Designing a minibinder against an Armatimonas glyoxylase-like hydrolase

An arginine, long and positively charged, sits in a surface loop of the target, a glyoxylase-like metal-dependent hydrolase (beta-lactamase superfamily II) from Armatimonas. Just past it run a proline, a tyrosine and a short hydrophobic strand, and a 66-residue minibinder is modelled against this stretch. All structures and binding effects here are computed, not measured, and may be mistaken.

Target: MLSLGVVNVYFLDTDEPGEGWALVDTGLPWHFSAIVREARRRYGNTAPTGIYLTHGHYDHAGSAAALAAYWSVPVFAHEAELPFLTGQCDYPPADPSSCGGWLSLASHFASTHGRDLRPYILPLTEGPQGWEPIPLPGHTLGQVGFWQESSRTLIAGDALMNLKVDKWLPRKGLSWPPPPFTTDWFAVRKSLERILALEPQTLYFGHGEPLTELAPGELAERTEWFAIARAGRYVGDPVRQASDGNPIVAPIPPDPTKRLTKALVLGALATSAYFLLKNKQNS

Starting binder: MKKLLEKIREEIRKWKPGTFLIFKFDKEEAEEVMKFLEENEDVKKKGINYRMWYLKRRKISYVQIW

Backbone model:
Amino acid sequence: MLSLGVVNVYFLDTDEPGEGWALVDTGLPWHFSAIVREARRRYGNTAPTGIYLTHGHYDHAGSAAALAAYWSVPVFAHEAELPFLTGQCDYPPADPSSCGGWLSLASHFASTHGRDLRPYILPLTEGPQGWEPIPLPGHTLGQVGFWQESSRTLIAGDALMNLKVDKWLPRKGLSWPPPPFTTDWFAVRKSLERILALEPQTLYFGHGEPLTELAPGELAERTEWFAIARAGRYVGDPVRQASDGNPIVAPIPPDPTKRLTKALVLGALATSAYFLLKNKQNS
Amino acid sequence: MKKLLEKIREEIRKWKPGTFLIFKFDKEEAEEVMKFLEENEDVKKKGINYRMWYLKRRKISYVQIW
Repeated sequence: MLSLGVVNVYFLDTDEPGEGWALVDTGLPWHFSAIVREARRRYGNTAPTGIYLTHGHYDHAGSAAALAAYWSVPVFAHEAELPFLTGQCDYPPADPSSCGGWLSLASHFASTHGRDLRPYILPLTEGPQGWEPIPLPGHTLGQVGFWQESSRTLIAGDALMNLKVDKWLPRKGLSWPPPPFTTDWFAVRKSLERILALEPQTLYFGHGEPLTELAPGELAERTEWFAIARAGRYVGDPVRQASDGNPIVAPIPPDPTKRLTKALVLGALATSAYFLLKNKQNS
Repeated sequence: MKKLLEKIREEIRKWKPGTFLIFKFDKEEAEEVMKFLEENEDVKKKGINYRMWYLKRRKISYVQIW
């Protein structure tokens, strides 16, 4: 695992010598150099056998095209993610009202624009050697985890987090998927039930530190707090997928805080730029 | 194989901007498809891109057309 701050990526060794290695998720666009440095530290100049996405959100697919070009390898994602990764359509709009804190604030500015990985994207049918793709939909339509039976290890993506970001300061702790960007809460609950049924001994997340040495039933006990929100755009009217792969999305109610949130963030950025320029003039 | 090439020819004939096609083949079939795409005049005329990926461990090929 490589922590890139608020998001993780995973370097997967294979069970068989000479079968190579694989990358799971690619962080944000500016994480390219950090991922390449860590890969060189672990594997020298050996390219991965492929790049595997848990889902295609910006903080997981952000370096995918650059890394695929650099290593000359394909990117794999679940078929339901492909419309968002081939320039066909955008991810559903965020719902900032679904949580409080920093993530709610940031979601007013977050882009849900799709990406175009067409030179590199392939449908995910098999995981890296020794790893099985496990459907964990709800955060996105086509989210998958990666399961290694031999070590009882799950990479859950954003199906479950170990980082609480619905407050003003990020803190350690098991949390639901990022609420503003989660499109089917009943599917999230079913995906949690699937994770619990696997009984992982080791659990990795898209966000937060891993859990290791989990006892039977421990994860079920530590997730008893999970509840579907009583309100929210996607609670009563979850996103569905049309036959052409496009999302079917209910209209968003107006959000009166959006203009205020933008004004506060733009004011903070302008203040920071002012002090940076003032400091350069005085140095 | 002849049926698959005819399917690809039909998709090229009705090609629209933004189309993305992925076909799964064995290595030998993919090489034949790549040669067909290289020689096809409509592919050149319409500016259609194509690429092959060979997955050695799985012994399968993908042909992307976009």

Mutations are always in the binder. Each variant is compared with its parent, the best design up to that point.

Q: If the binder carried K14E+W53H, would it bind more strongly?

A: No, binding is predicted to weaken sharply, with no reliable placement on the target. In the parent, the strand residue W53 lies against target S72, V73, P74, Y120 and L122, while helical K14 makes no lasting contact. Histidine offers less nonpolar surface, but the charge reversal at 14 could also matter.

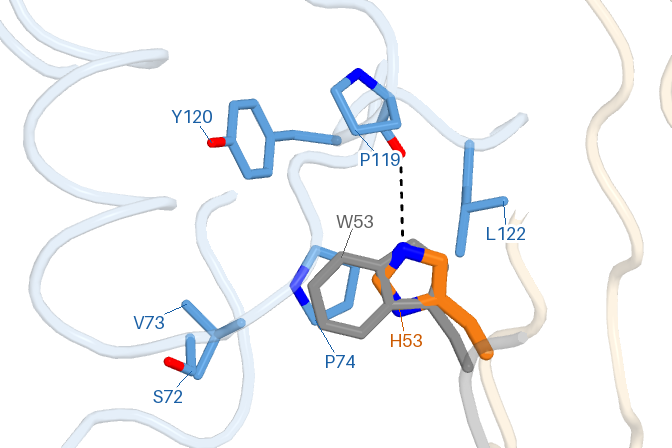
W53H beside target S72, V73, P74, P119, Y120 and L122, with the old side chain gray, the new one orange and target residues blue. These views use one predicted model apiece and draw its polar contacts as dashes; the text follows the consensus of the predictions, so the two can differ.

Q: Is I22N+W53H an upgrade?

A: No, it is a large predicted downgrade, again without a dependable bound structure. Besides shrinking W53, it replaces the strand residue I22, which rests on target P123, with a polar side chain. Giving up both hydrophobic contacts together may be too much.

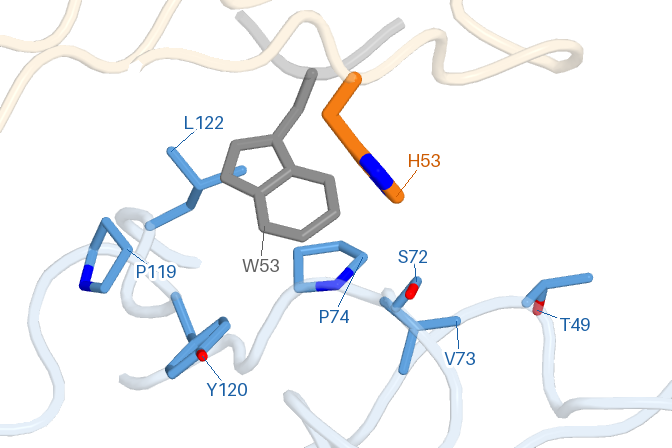
W53H with target T49, S72, V73, P74, P119, Y120 and L122.

Q: Is T19D+W53Y a weaker or stronger partner for the target?

A: Much weaker, the prediction suggests, and its position is unresolved. T19, in a loop, only grazes target R118 in the parent. Tyrosine keeps 53 aromatic but may fit the patch around target P74 less well, though the new aspartate cannot be cleared.

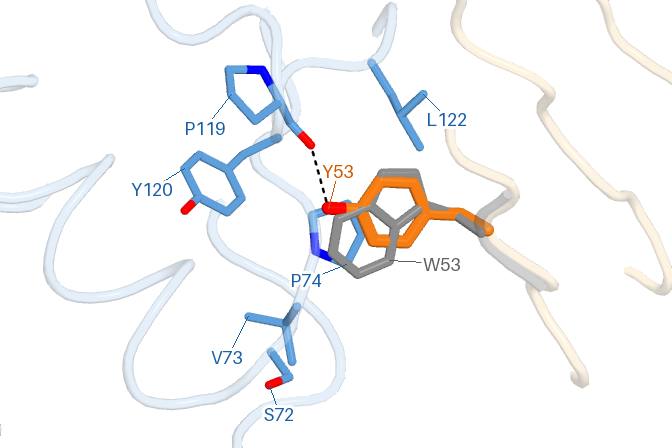
W53Y with target S72, V73, P74, P119, Y120 and L122.

Q: Should L55E+Q64D be considered a downgrade?

A: Yes, a severe one in the modelling, which finds no convincing complex. L55 leans on target F76, and Q64, on the adjacent strand, hydrogen-bonds to the backbone of target R118 and I121. Glutamate puts charge against a nonpolar ring, and aspartate cannot donate hydrogen bonds as an amide does, so either could be costly.

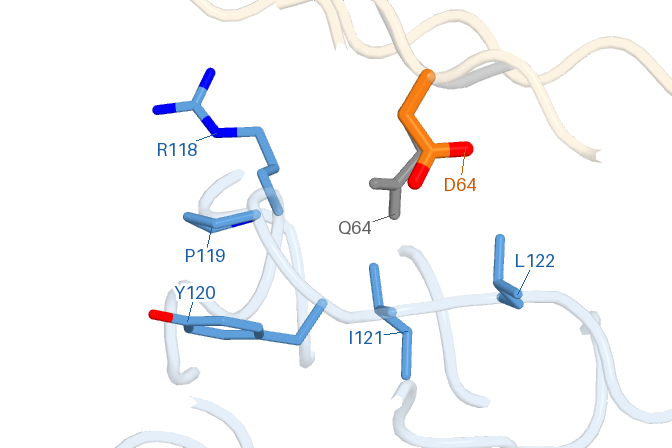
Q64D, laid onto the earlier design's pose, with target R118, P119, Y120, I121 and L122.

Q: Which better describes T19Y+F20T, a stronger binder than the parent or a weaker one?

A: Neither; it is expected to bind about equally, so the parent stays. The loop residue F20 covers target T86, R118 and I121. Threonine gives up I121 but hydrogen-bonds to R118, while Y19 reaches target Q88 and hydrogen-bonds to target D244. The gains and losses seem to cancel.

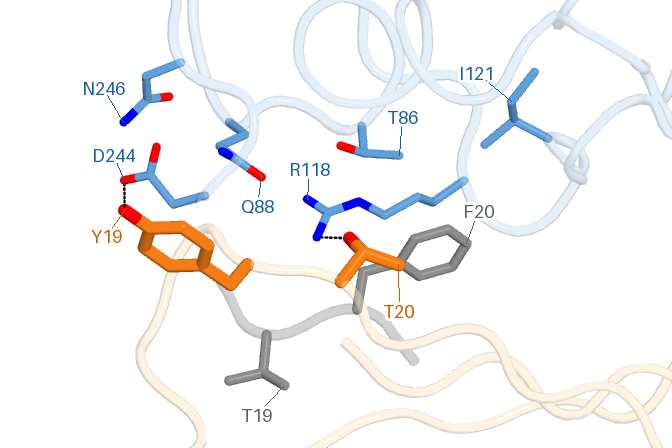
F20T and T19Y with target T86, Q88, R118, I121, D244 and N246.

Q: What does N49K+Q64N do to binding?

A: It greatly enhances predicted binding, and this variant becomes the parent. N64 keeps the hydrogen bonds to the backbone of target R118 and I121 with a shorter side chain, and no longer leans on target L122. Binder L55 now meets L122, and W53 takes over from binder R51 in bonding to the backbone of target P119. The shorter amide may let the sheet sit more snugly. Position 49 has no lasting target contact either way, but lysine could contribute indirectly.

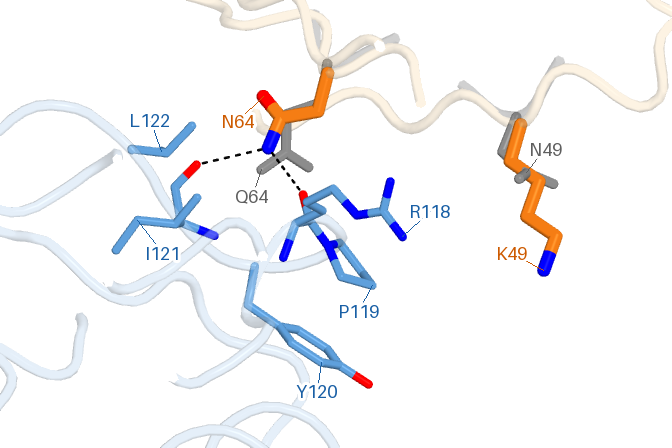
Q64N and N49K with target R118, P119, Y120, I121 and L122.

Q: With R51I+Y62Q, would binding get stronger?

A: No, it is computed to weaken greatly, leaving no trustworthy binding position. Both are strand residues: R51 rests against target Y120, and Y62 covers target L122 and P123. Glutamine probably replaces that broad ring poorly, although losing the arginine may count too.

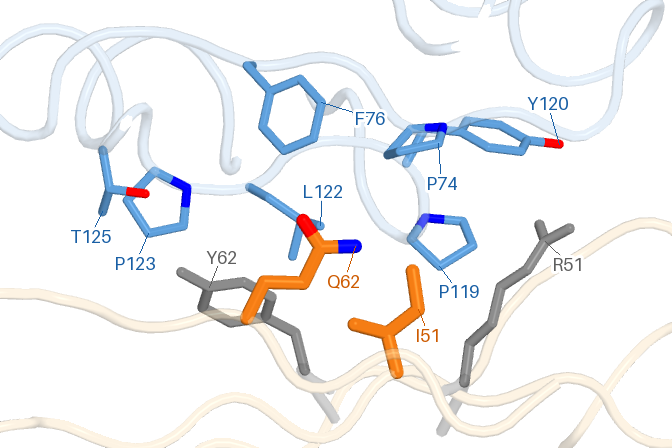
Y62Q and R51I with target P74, F76, P119, Y120, L122, P123 and T125.

Q: Is R51Y+N64I an upgrade?

A: No, the prediction is a steep downgrade. I64 touches target P119 and L122, but its side chain cannot hydrogen-bond to the backbone of target R118 and I121. Position 51 shifts from target Y120 to P119, and binder L55 loses L122. The new nonpolar contacts apparently fail to repay these losses.

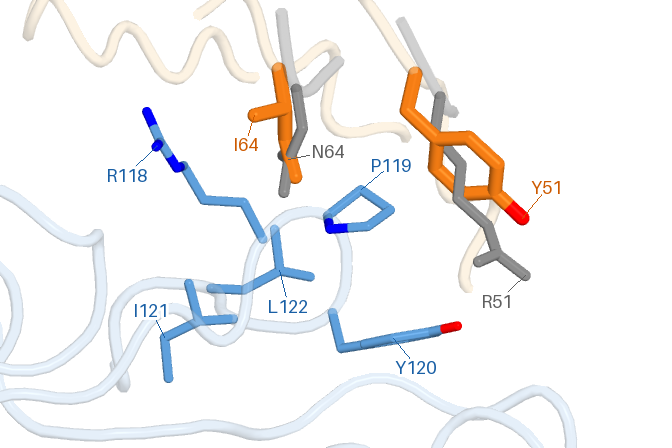
N64I and R51Y with target R118, P119, Y120, I121 and L122.

Q: Does G18E+W66G make a weaker or stronger partner?

A: Far weaker, by prediction. W66, at the end of the last strand, lies against target R118 and P119, whereas glycine only brushes R118. Binder N64 also loses its bond to R118, and the loop residue E18 hardly reaches target Q88 and R118. The tryptophan may both cover this spot and steady its neighbours.

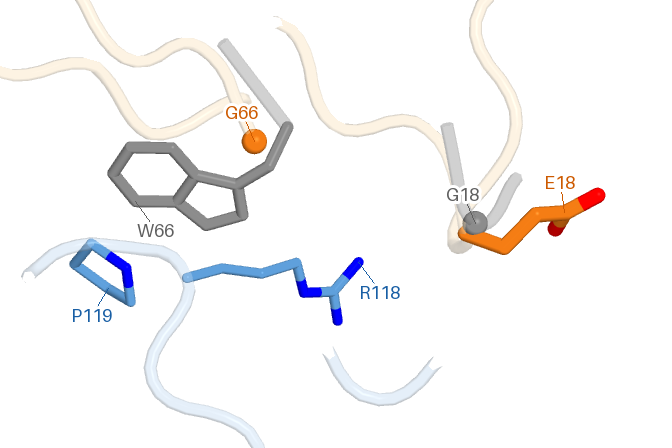
W66G and G18E with target R118 and P119.

Q: Should W53V+W66V count as a downgrade?

A: Yes, a large predicted one, with no credible docked arrangement. Valine is hydrophobic but short. It probably cannot replace the broad rings over target P74, Y120 and L122 and over R118 and P119, nor the hydrogen bond from W53 to the P119 backbone.

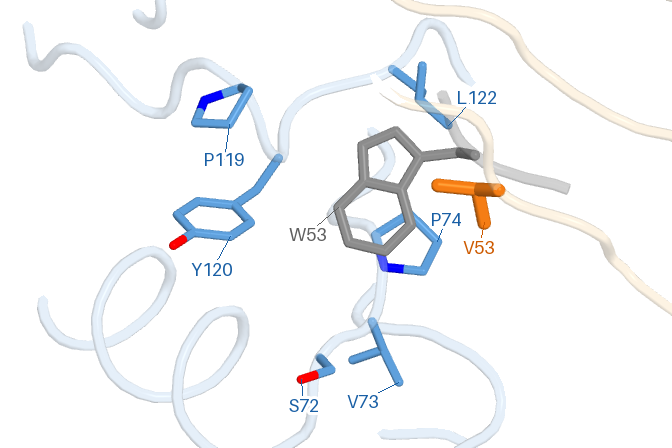
W53V with target S72, V73, P74, P119, Y120 and L122.

Q: Is I22Q+K56P better described as stronger or weaker than the parent?

A: Stronger, according to the prediction, and it becomes the new parent. Q22 trades nonpolar contact with target P123 for a hydrogen bond to the backbone of target I121. Position 56 stays clear of the target, but proline may stiffen its loop, where binder R57 takes over the salt bridge to target E126 from R58. Either mutation could supply the gain.

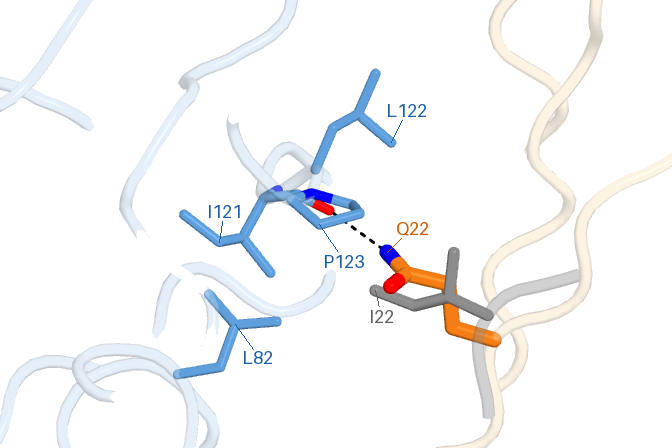
I22Q with target L82, I121, L122 and P123.

Q: What effect does W53H+R58Q have on binding?

A: It leaves predicted binding about unchanged, and is not carried forward. H53 loses target S72 and V73 but keeps P74, Y120, L122 and the bond to the P119 backbone. Q58 drops a hydrogen bond to target T125 while still touching E126. Histidine can therefore serve at 53, so the earlier losses may reflect its companion mutations or a less forgiving parent.

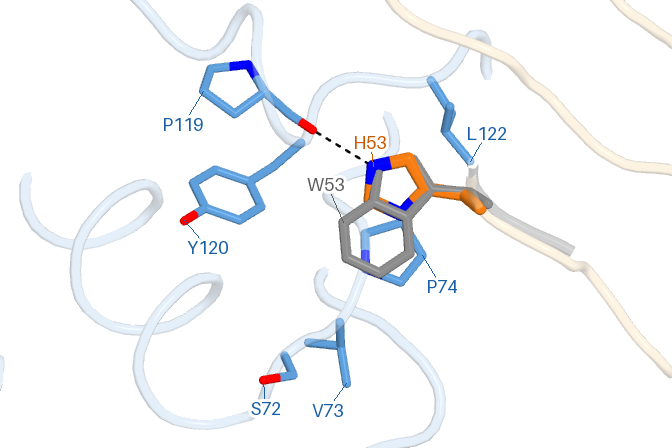
W53H with target S72, V73, P74, P119, Y120 and L122.

Q: If the binder carried R51Y+N64H, would it hold the target more tightly?

A: No, it is expected to bind far more weakly. H64 keeps the bonds to the backbone of target R118 and I121 and also presses against I121 and L122. Y51 loses the slight contact with target P119 and Y120, and binder F20 loses I121. Hydrogen bonding at 64 is thus no guarantee: the ring may crowd the site, or R51Y, shared with the N64I variant, may be responsible.

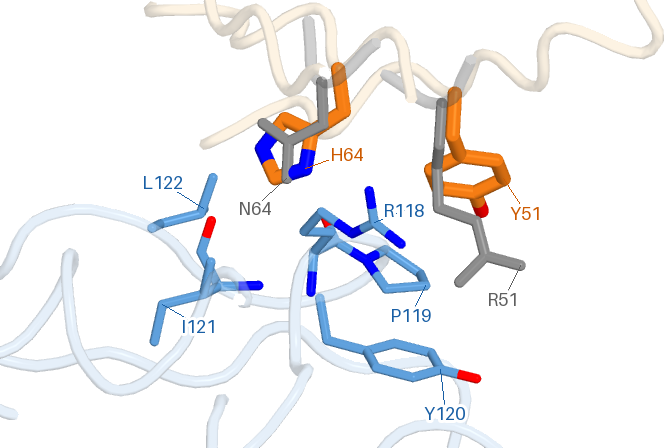
N64H and R51Y with target R118, P119, Y120, I121 and L122.

Q: Would F20A+R57F be an upgrade?

A: No, it is modelled as a major downgrade. R57 forms a salt bridge with target E126 and hydrogen-bonds to Q129 and the G127 backbone. Phenylalanine can do neither and loses touch with the target, though binder R58 resumes the salt bridge. A20 keeps target R118 but loses T86 and I121, so both loops give up contacts.

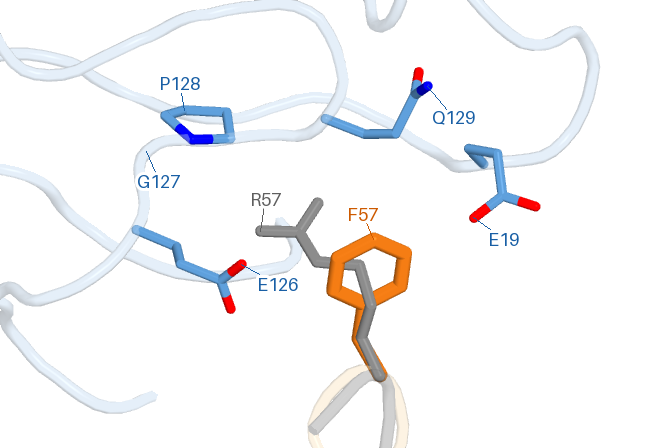
R57F with target E19, E126, G127, P128 and Q129.

Q: Is G18E+W66V a weaker or stronger partner?

A: Weaker, the modelling indicates, and the parent stays. V66 still touches target R118 and P119, and the backbone of E18 gains a hydrogen bond to R118. The contacts alone do not explain the decline. Valine may cover less surface, or the binder's loop may need glycine's flexibility.

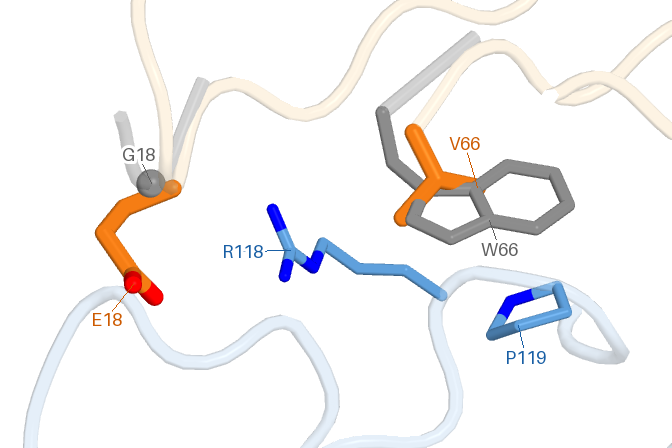
W66V and G18E with target R118 and P119.

Q: Should F20V+R58V be seen as a downgrade?

A: Yes, predicted binding falls a long way. V20 keeps target R118 but loses T86 and I121, and V58 still touches target E126 but cannot hydrogen-bond to T125. The R58Q variant lost that bond without evident harm, which casts suspicion on position 20, although valine may also suit the loop at 58 poorly.

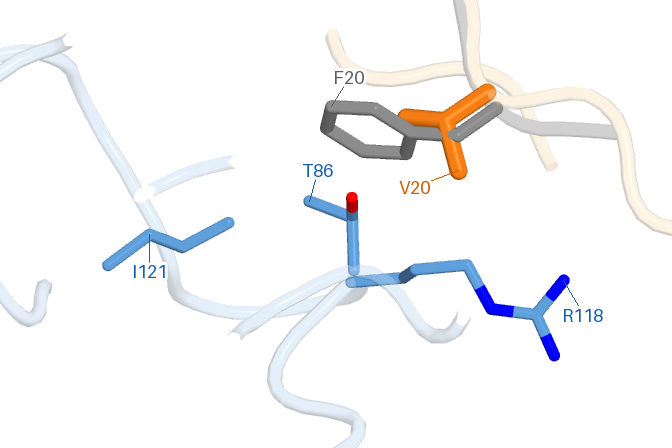
F20V with target T86, R118 and I121.

The best design overall carries I22Q+N49K+K56P+Q64N. It is predicted to bind far better than the start, with a confidently modelled interface.

Final binder: MKKLLEKIREEIRKWKPGTFLQFKFDKEEAEEVMKFLEENEDVKKKGIKYRMWYLPRRKISYVNIW

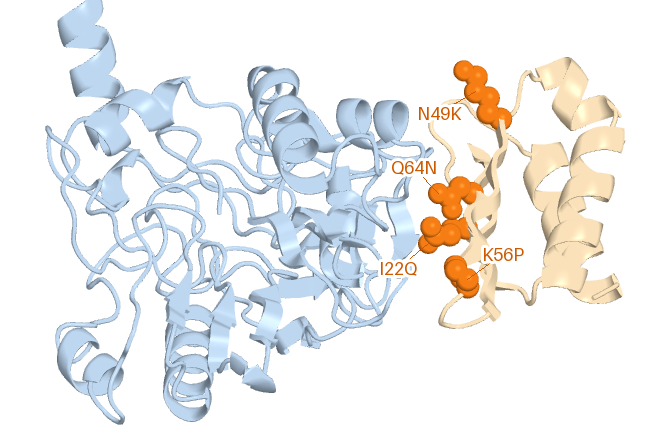
The whole final complex, with the target pale blue, the binder pale orange and side chains that differ from the start as orange spheres.

Q: What does this target want from a binder?

A: The predictions favor amides that reach the target's exposed backbone: N64 for R118 and I121, and Q22 for I121. Around them they favor broad nonpolar cover, with binder W53 over target P74, Y120 and L122, L55 on F76, Y62 on L122 and P123, W66 on R118 and P119, and F20 on T86, R118 and I121. At the edge, binder R57 complements target E126.

There is some room for substitution. Histidine at 53 with glutamine at 58 holds level in the improved binder, as does threonine at 20 with tyrosine at 19 in the starting one. The predictions disfavor variants with small aliphatic residues at 20 or 53, a shrunken 66, acids at 55 and 64, bulkier residues at 64 alongside Y51, glutamine at 62 with I51, or phenylalanine at 57. Because every mutation comes paired with another, each single-position preference remains an inference.